Target, a zf-HC2 domain-containing protein from Streptomyces (possibly just one domain of it): MTNDHDGVRELLAAWAVGALPPGERRRVAPHLAACASCAAEAERLRATVRLLDGSVDGNPGGAVDGRADGVL

Starting design, an 87-residue minibinder: SPKEEVLEEIKKIFKKVVKVLKKDGPDIDDVAKVLLAIFKRAIEEYGVTIDELDKAFDEVVKEAAKGDERPVIEIIKEIYKKVRKKL

Co-folded model of the target and the binder:
Amino acid sequence: MTNDHDGVRELLAAWAVGALPPGERRRVAPHLAACASCAAEAERLRATVRLLDGSVDGNPGGAVDGRADGVL
Amino acid sequence: SPKEEVLEEIKKIFKKVVKVLKKDGPDIDDVAKVLLAIFKRAIEEYGVTIDELDKAFDEVVKEAAKGDERPVIEIIKEIYKKVRKKL
Repeated sequence: MTNDHDGVRELLAAWAVGALPPGERRRVAPHLAACASCAAEAERLRATVRLLDGSVDGNPGGAVDGRADGVL
Repeated sequence: SPKEEVLEEIKKIFKKVVKVLKKDGPDIDDVAKVLLAIFKRAIEEYGVTIDELDKAFDEVVKEAAKGDERPVIEIIKEIYKKVRKKL
């Protein structure tokens, strides 16, 4: 439980940029539903990704389907 | 070339980091985590080298040093150092 929490935290940035393989994404999603602190960190990282990705002319918010950002 | 396009995007990302740090934006640790994930992807999928990342960063720092973004230069260097240690 503590190990899975720390393991998921290490995956949150890759999750936020859309770089996780499907298996690891399936591991992260249930933890975010159960752990408020990881959910909050995940939201902060997604907001950071959005700020950095918005360099495409300050994109006001294209499709957001859990898909990778448009950085790469 | 795809690699050169990725390097140009990385420079845009560095410039965006400078701008968000001016505005009391996200936590610098969050920025470092996001940059690390982006750079690992650039290295693994597009063949970007660490030397090319260093050069791109130096260019952005030089540009920031000329403008009103000088106060954030030490902060962005700290962020890059954190990222660099994990690459």

The site on the target is largely nonpolar. Its helices contribute A13, A14, V17, L45, T48, V49, L51 and L52, along with the charged E41, R44 and D53, while its loops add G18, A19, G54 and D69 through L72. The binder faces it with its first two helices and the loop between them.

Plausible as they may look, all the structures and binding effects here are computed, not measured. Each round makes one mutation in the parent, the best design so far, and compares the variant with it.

We begin with K16L, in the binder's first helix, where the lysine lies against target L52. Pick the right word for this variant's binding: stronger or weaker?

Prediction: Weaker. Leucine still meets L52, so the contacts do not explain the loss. A greasier side chain is not automatically an improvement, even beside a nonpolar partner.

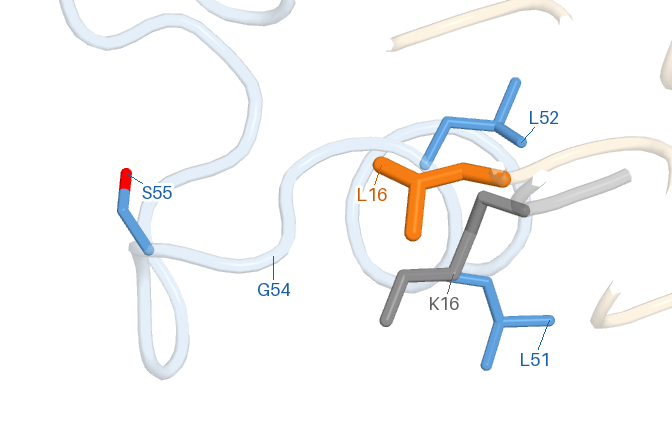
K16L near target L51, L52, G54 and S55, with the old side chain in gray, the new one in orange and target residues in blue. Only one of the repeated predictions is pictured each time, with dashes for its possible hydrogen bonds; the text counts only contacts that most of the models share.

K33W changes a lysine in the second helix that forms a salt bridge with target E41, touches L45 and sits near the like-charged R9. Is the variant going to bind the target worse?

Prediction: No, about equally. Tryptophan trades those partners for target D6, R9 and E10, and binder K40 gains a salt bridge with E10. The new contacts may offset the old ones. The parent keeps its lysine.

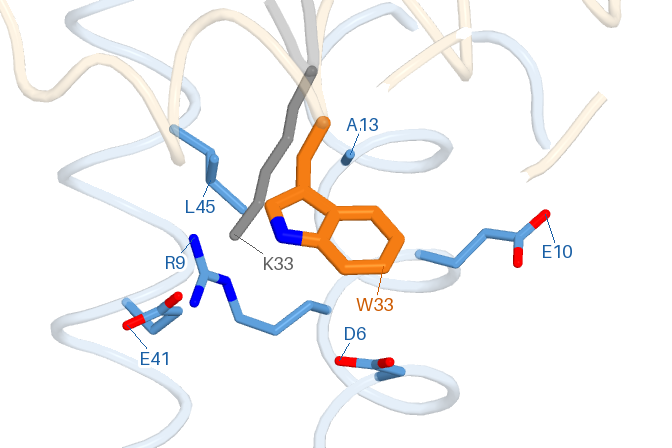
K33W with target D6, R9, E10, E41 and L45.

K16D reverses the charge of the first-helix lysine that rests on target L52. Is it likely to make the binder stickier toward the target?

Prediction: No, likely less sticky. Aspartate still touches L52, but binder A37 loses target V17 and binder I38 loses target V71. The mutation may disturb how the second helix sits, although charge reversal cannot be the whole story at a position where neutral leucine also does worse.

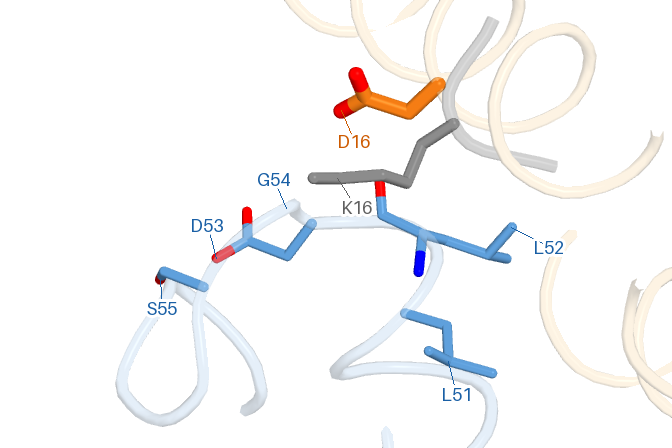
K16D beside target L51, L52, D53, G54 and S55.

V17D puts a charge in place of the binder's V17, a first-helix residue that also leans on target L52. Should it be considered a gain-of-binding variant?

Prediction: No, binding is neutral. Aspartate keeps the contact with L52. Burying a charge is usually costly, so this tolerance suggests that the position is partly exposed, or that valine contributes little.

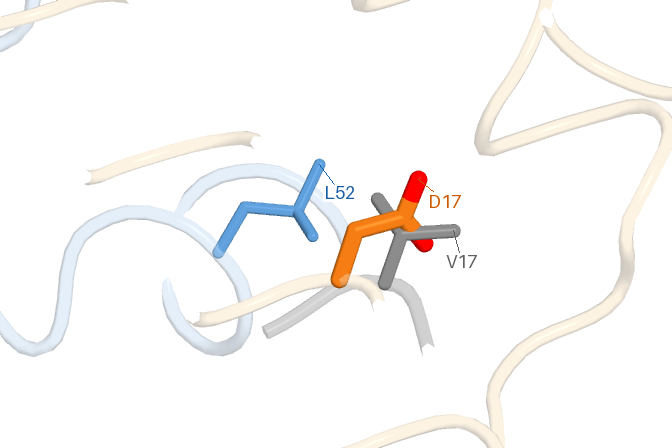
V17D next to target L52.

L35G removes a second-helix leucine that only grazes target L52. Would this variant be a stronger or a weaker candidate for binding the target?

Prediction: Neither; it seems equivalent. Glycine makes no lasting contact, and binder I38 slips away from target V71. The leucine's light touch apparently adds little.

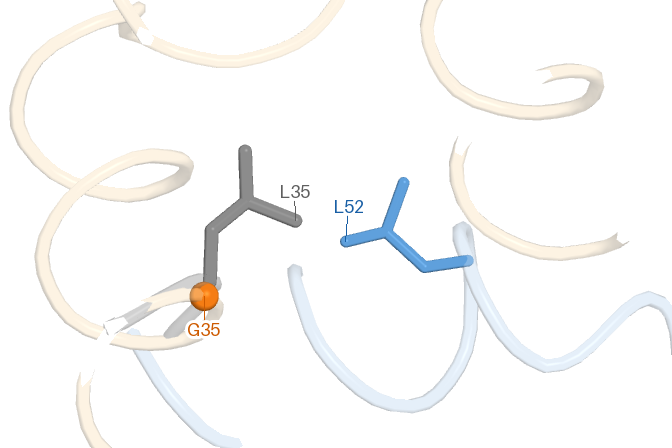
L35G and target L52.

K16S places a small polar residue where the first-helix lysine meets target L52. Comment on whether it favours or disfavours binding.

Prediction: It does neither. Serine touches target L52 and S55 and hydrogen-bonds to the L52 backbone. Binder K12 picks up target V56, while binder A37 loses target V17. The hydrogen bond, which neither leucine nor aspartate makes, may compensate for giving up lysine. The parent is still the starting design.

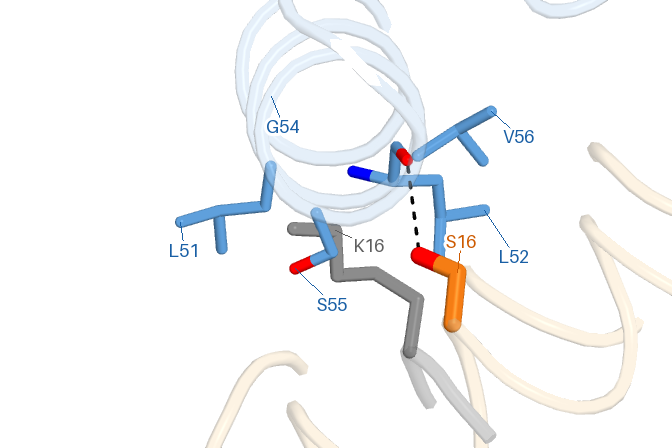
K16S among target L51, L52, G54, S55 and V56.

D27F sits in the loop between the binder's first two helices, where the aspartate has no regular partner on the target. Which word fits its binding, stronger or weaker?

Prediction: Neither; about equal. Phenylalanine finds no partner either. An aromatic ring offers plenty of nonpolar surface, but here that surface seems to go unused.

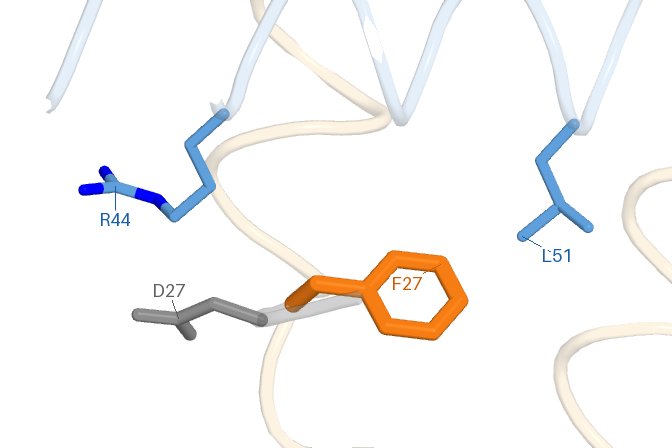
D27F with target R44 and L51.

V34Y enlarges a second-helix valine that nestles against target T48, V49 and L52. Is this variant going to bind worse?

Prediction: Yes, much worse. The binder can no longer be placed reliably on the target, so there are no new contacts to interpret. Tyrosine is probably too bulky for a space that suits a compact, nonpolar side chain.

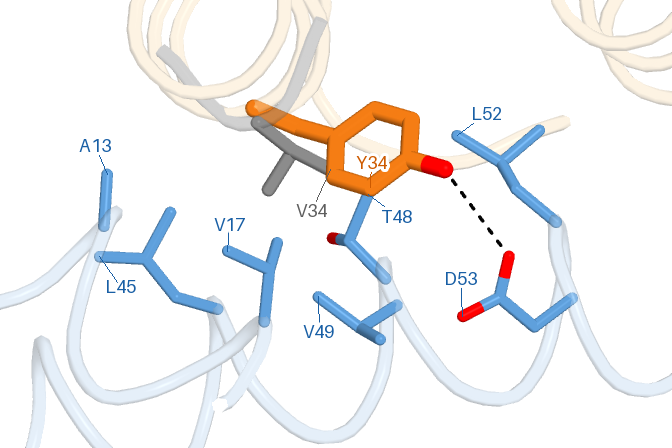
V34Y with target A13, V17, L45, T48, V49 and L52.

D30E lengthens a second-helix aspartate that forms a salt bridge with target R44 and touches L45. Is the binder likely to become stickier?

Prediction: No, likely unchanged. Glutamate preserves both interactions and also lies along R44. Either acid appears able to reach the flexible arginine, and the parent retains aspartate.

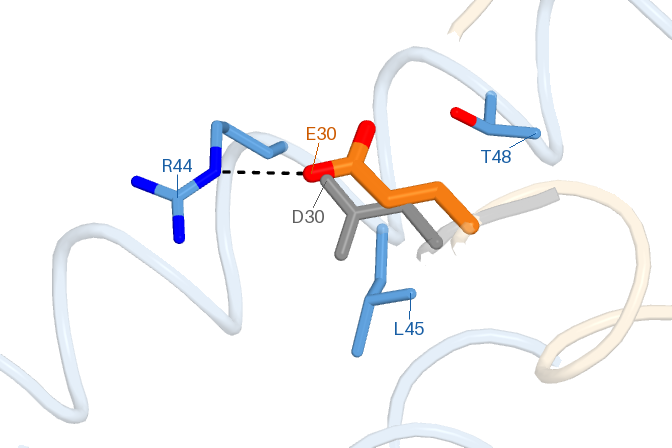
D30E beside target R44, L45 and T48.

V34E brings an acid to the second-helix position where valine contacts target T48, V49 and L52. Should it count as a gain-of-binding variant?

Prediction: No, it loses binding, and by a wide margin. As with tyrosine, no trustworthy bound arrangement emerges. Glutamate would have to shed water to enter a mostly nonpolar patch. Together, the two variants suggest that this spot accepts added size and polarity poorly.

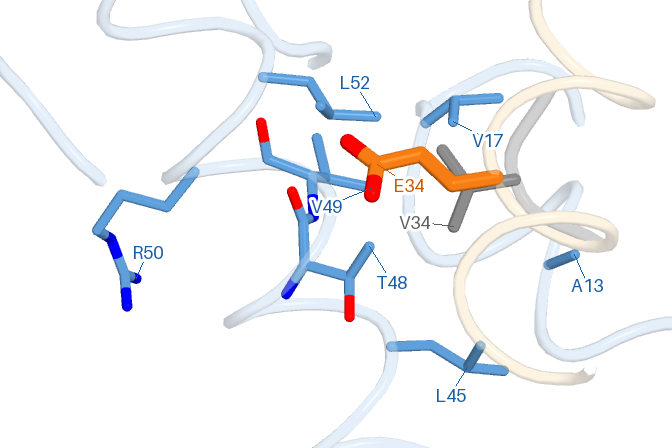
V34E laid onto the parent's pose, with target L45, T48, V49, R50 and L52.

R41N shortens the binder's R41, which reaches from the second helix to target L72. Would the variant be a stronger or a weaker candidate?

Prediction: Neither; it seems equivalent. Asparagine touches target A19 instead, and the binder shifts, with its V6 leaving target L72 and its I38 leaving target V71. This end of the interface appears to allow more than one arrangement.

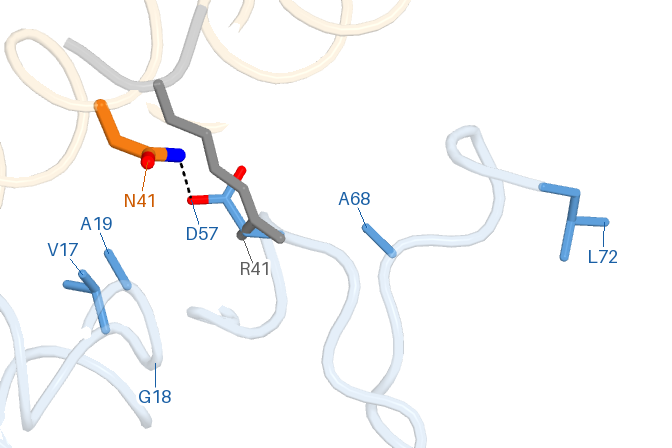
R41N near target V17, G18, A19 and L72.

K12R swaps one positive residue for another in the first helix, where the lysine makes no consistent contact with the target. Does it favour or disfavour binding?

Prediction: It favours binding. Arginine makes no consistent contact either, so the interface offers no direct explanation. Its somewhat greater tendency to form helices could play a part, but that is conjecture. The K12R variant becomes the parent.

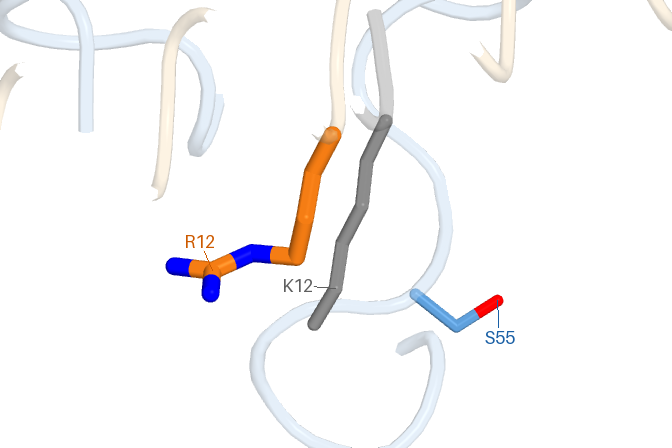
K12R with target S55.

K22R makes the same exchange farther along the first helix, at another lysine without a steady partner on the target. Pick the word for its binding: stronger or weaker?

Prediction: Neither; about equal. The arginine stays clear of the target, although binder E9 gains a contact with target V71. Exchanging lysine for arginine is apparently no general recipe, and the parent keeps K22.

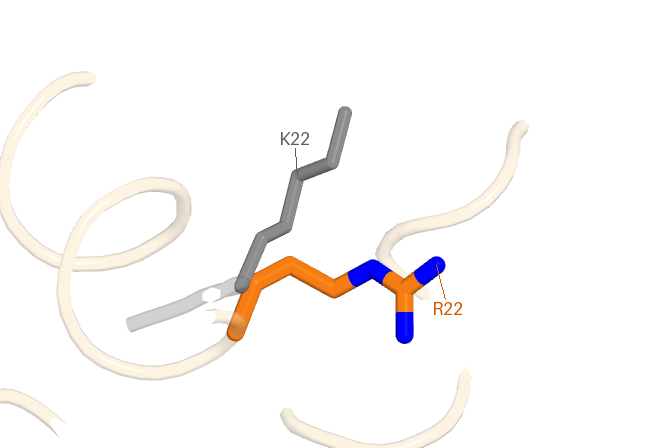
K22R, with no target residue close enough to be drawn.

A37G removes the methyl group that the second helix sets against target A13 and V17. Is the variant going to bind worse?

Prediction: Yes, far worse. Glycine loses A13 and merely brushes target V17. Binder E9 leaves target L72 and approaches the like-charged D53, and a new salt bridge from binder R12 to D53 does not make up the loss. The methyl probably fills a snug space, and glycine may also loosen the helix.

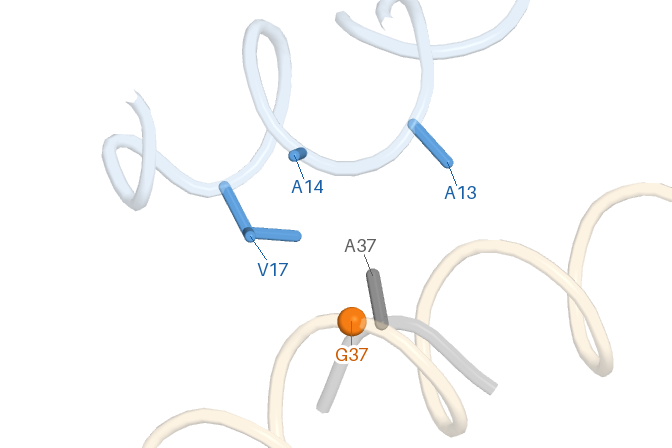
A37G facing target A13, A14 and V17.

V17A trims the binder's first-helix valine that rests against target L52. Is it likely to make the binder stickier?

Prediction: Yes, likely stickier. Alanine only skims L52, but binder V34 regains a contact with L52 that had lapsed in the parent, and binder R41 hydrogen-bonds to the backbone of target V71. The gain comes even though binder E9 nears the like-charged target D53.

Since aspartate is also tolerated here, valine's own contact seems dispensable. Alanine, smaller than either and well suited to a helix, may let its neighbours settle more closely. The parent now carries both K12R and V17A.

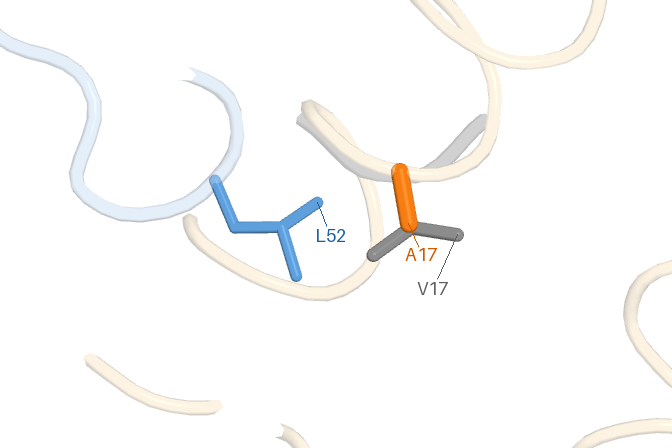
V17A beside target L52.

K33R alters the second-helix lysine that, in this parent, pairs with target E41, touches L45 and lies near the like-charged R44. Should it be considered a gain-of-binding variant?

Prediction: No, binding is neutral. Arginine keeps the E41 salt bridge and hydrogen-bonds to the backbone of target R9, but it loses L45 and sits near the positive charges of both R9 and R44. As with tryptophan, gains and losses may roughly cancel.

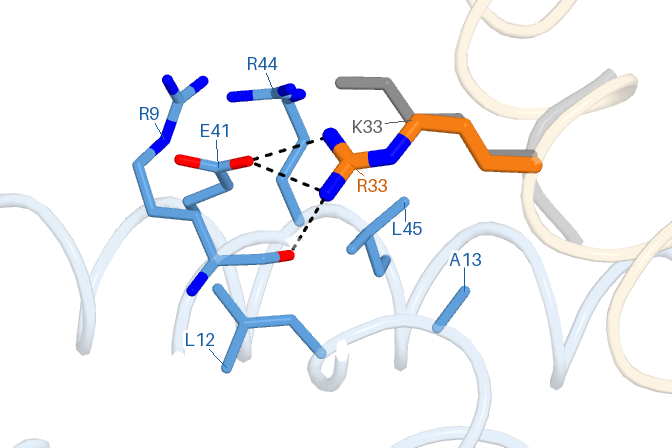
K33R with target R9, E41, R44 and L45.

A65L enlarges an alanine in the binder's third helix that has no stable contact with the target. Would this make a stronger or a weaker candidate?

Prediction: Neither; it seems equivalent. Leucine is also out of reach of the target, which probably explains why the extra bulk brings nothing.

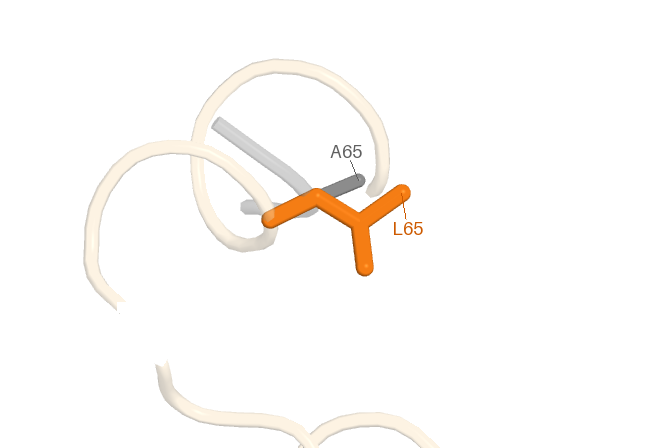
A65L, with no target residue near enough to show.

A42G takes the methyl group from a second-helix alanine that lightly touches target L72. Comment on whether it favours or disfavours binding.

Prediction: It does neither. Glycine keeps the same faint contact, and the parent stays as it is. The contrast with A37G suggests that what an alanine is worth depends on how closely it fits against the target.

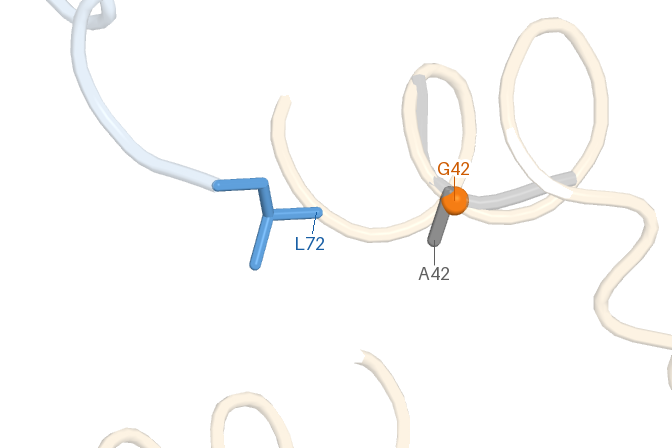
A42G next to target L72.

The best design overall carries K12R and V17A. It is predicted to bind far better than the starting design, and its interface is modelled with confidence.

Final design: SPKEEVLEEIKRIFKKAVKVLKKDGPDIDDVAKVLLAIFKRAIEEYGVTIDELDKAFDEVVKEAAKGDERPVIEIIKEIYKKVRKKL

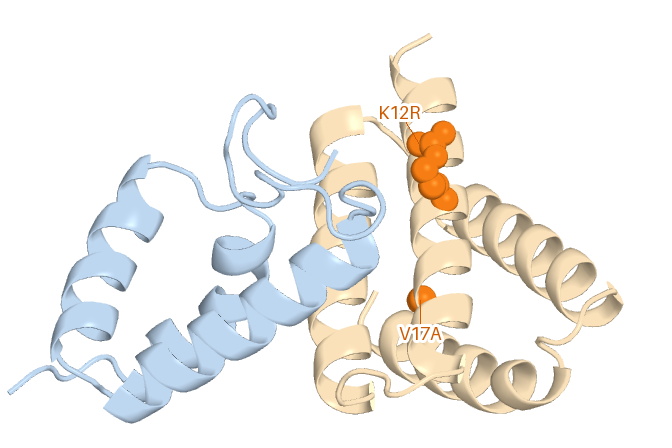
The whole final complex, with the target in pale blue, the binder in pale orange and the side chains that differ from the start as orange spheres.

What does this target want from a binder? The predictions favour, above all, a close nonpolar fit along the second helix: a compact valine at binder position 34 against target T48, V49 and L52, and an alanine at 37 against target A13 and V17. Binder V6, P26 and I38 extend the nonpolar contact to target L51, V71 and L72, though their own requirements are untested.

Around that core, the predictions allow more choice. Either acid at binder position 30 pairs with target R44. Lysine or arginine at 33 pairs with target E41, and tryptophan does as well through other contacts. Arginine at 41 reaches the target's V71 and L72, although asparagine is tolerated in the starting design. In the first helix, the modelling prefers arginine at 12, for unclear reasons, a small alanine at 17, and lysine or serine at 16.

The substitutions predicted to cost most are tyrosine or glutamate at 34 and glycine at 37, followed by leucine or aspartate at 16. Adding nonpolar bulk where it meets no target surface, as at 27 and 65, brings no predicted benefit.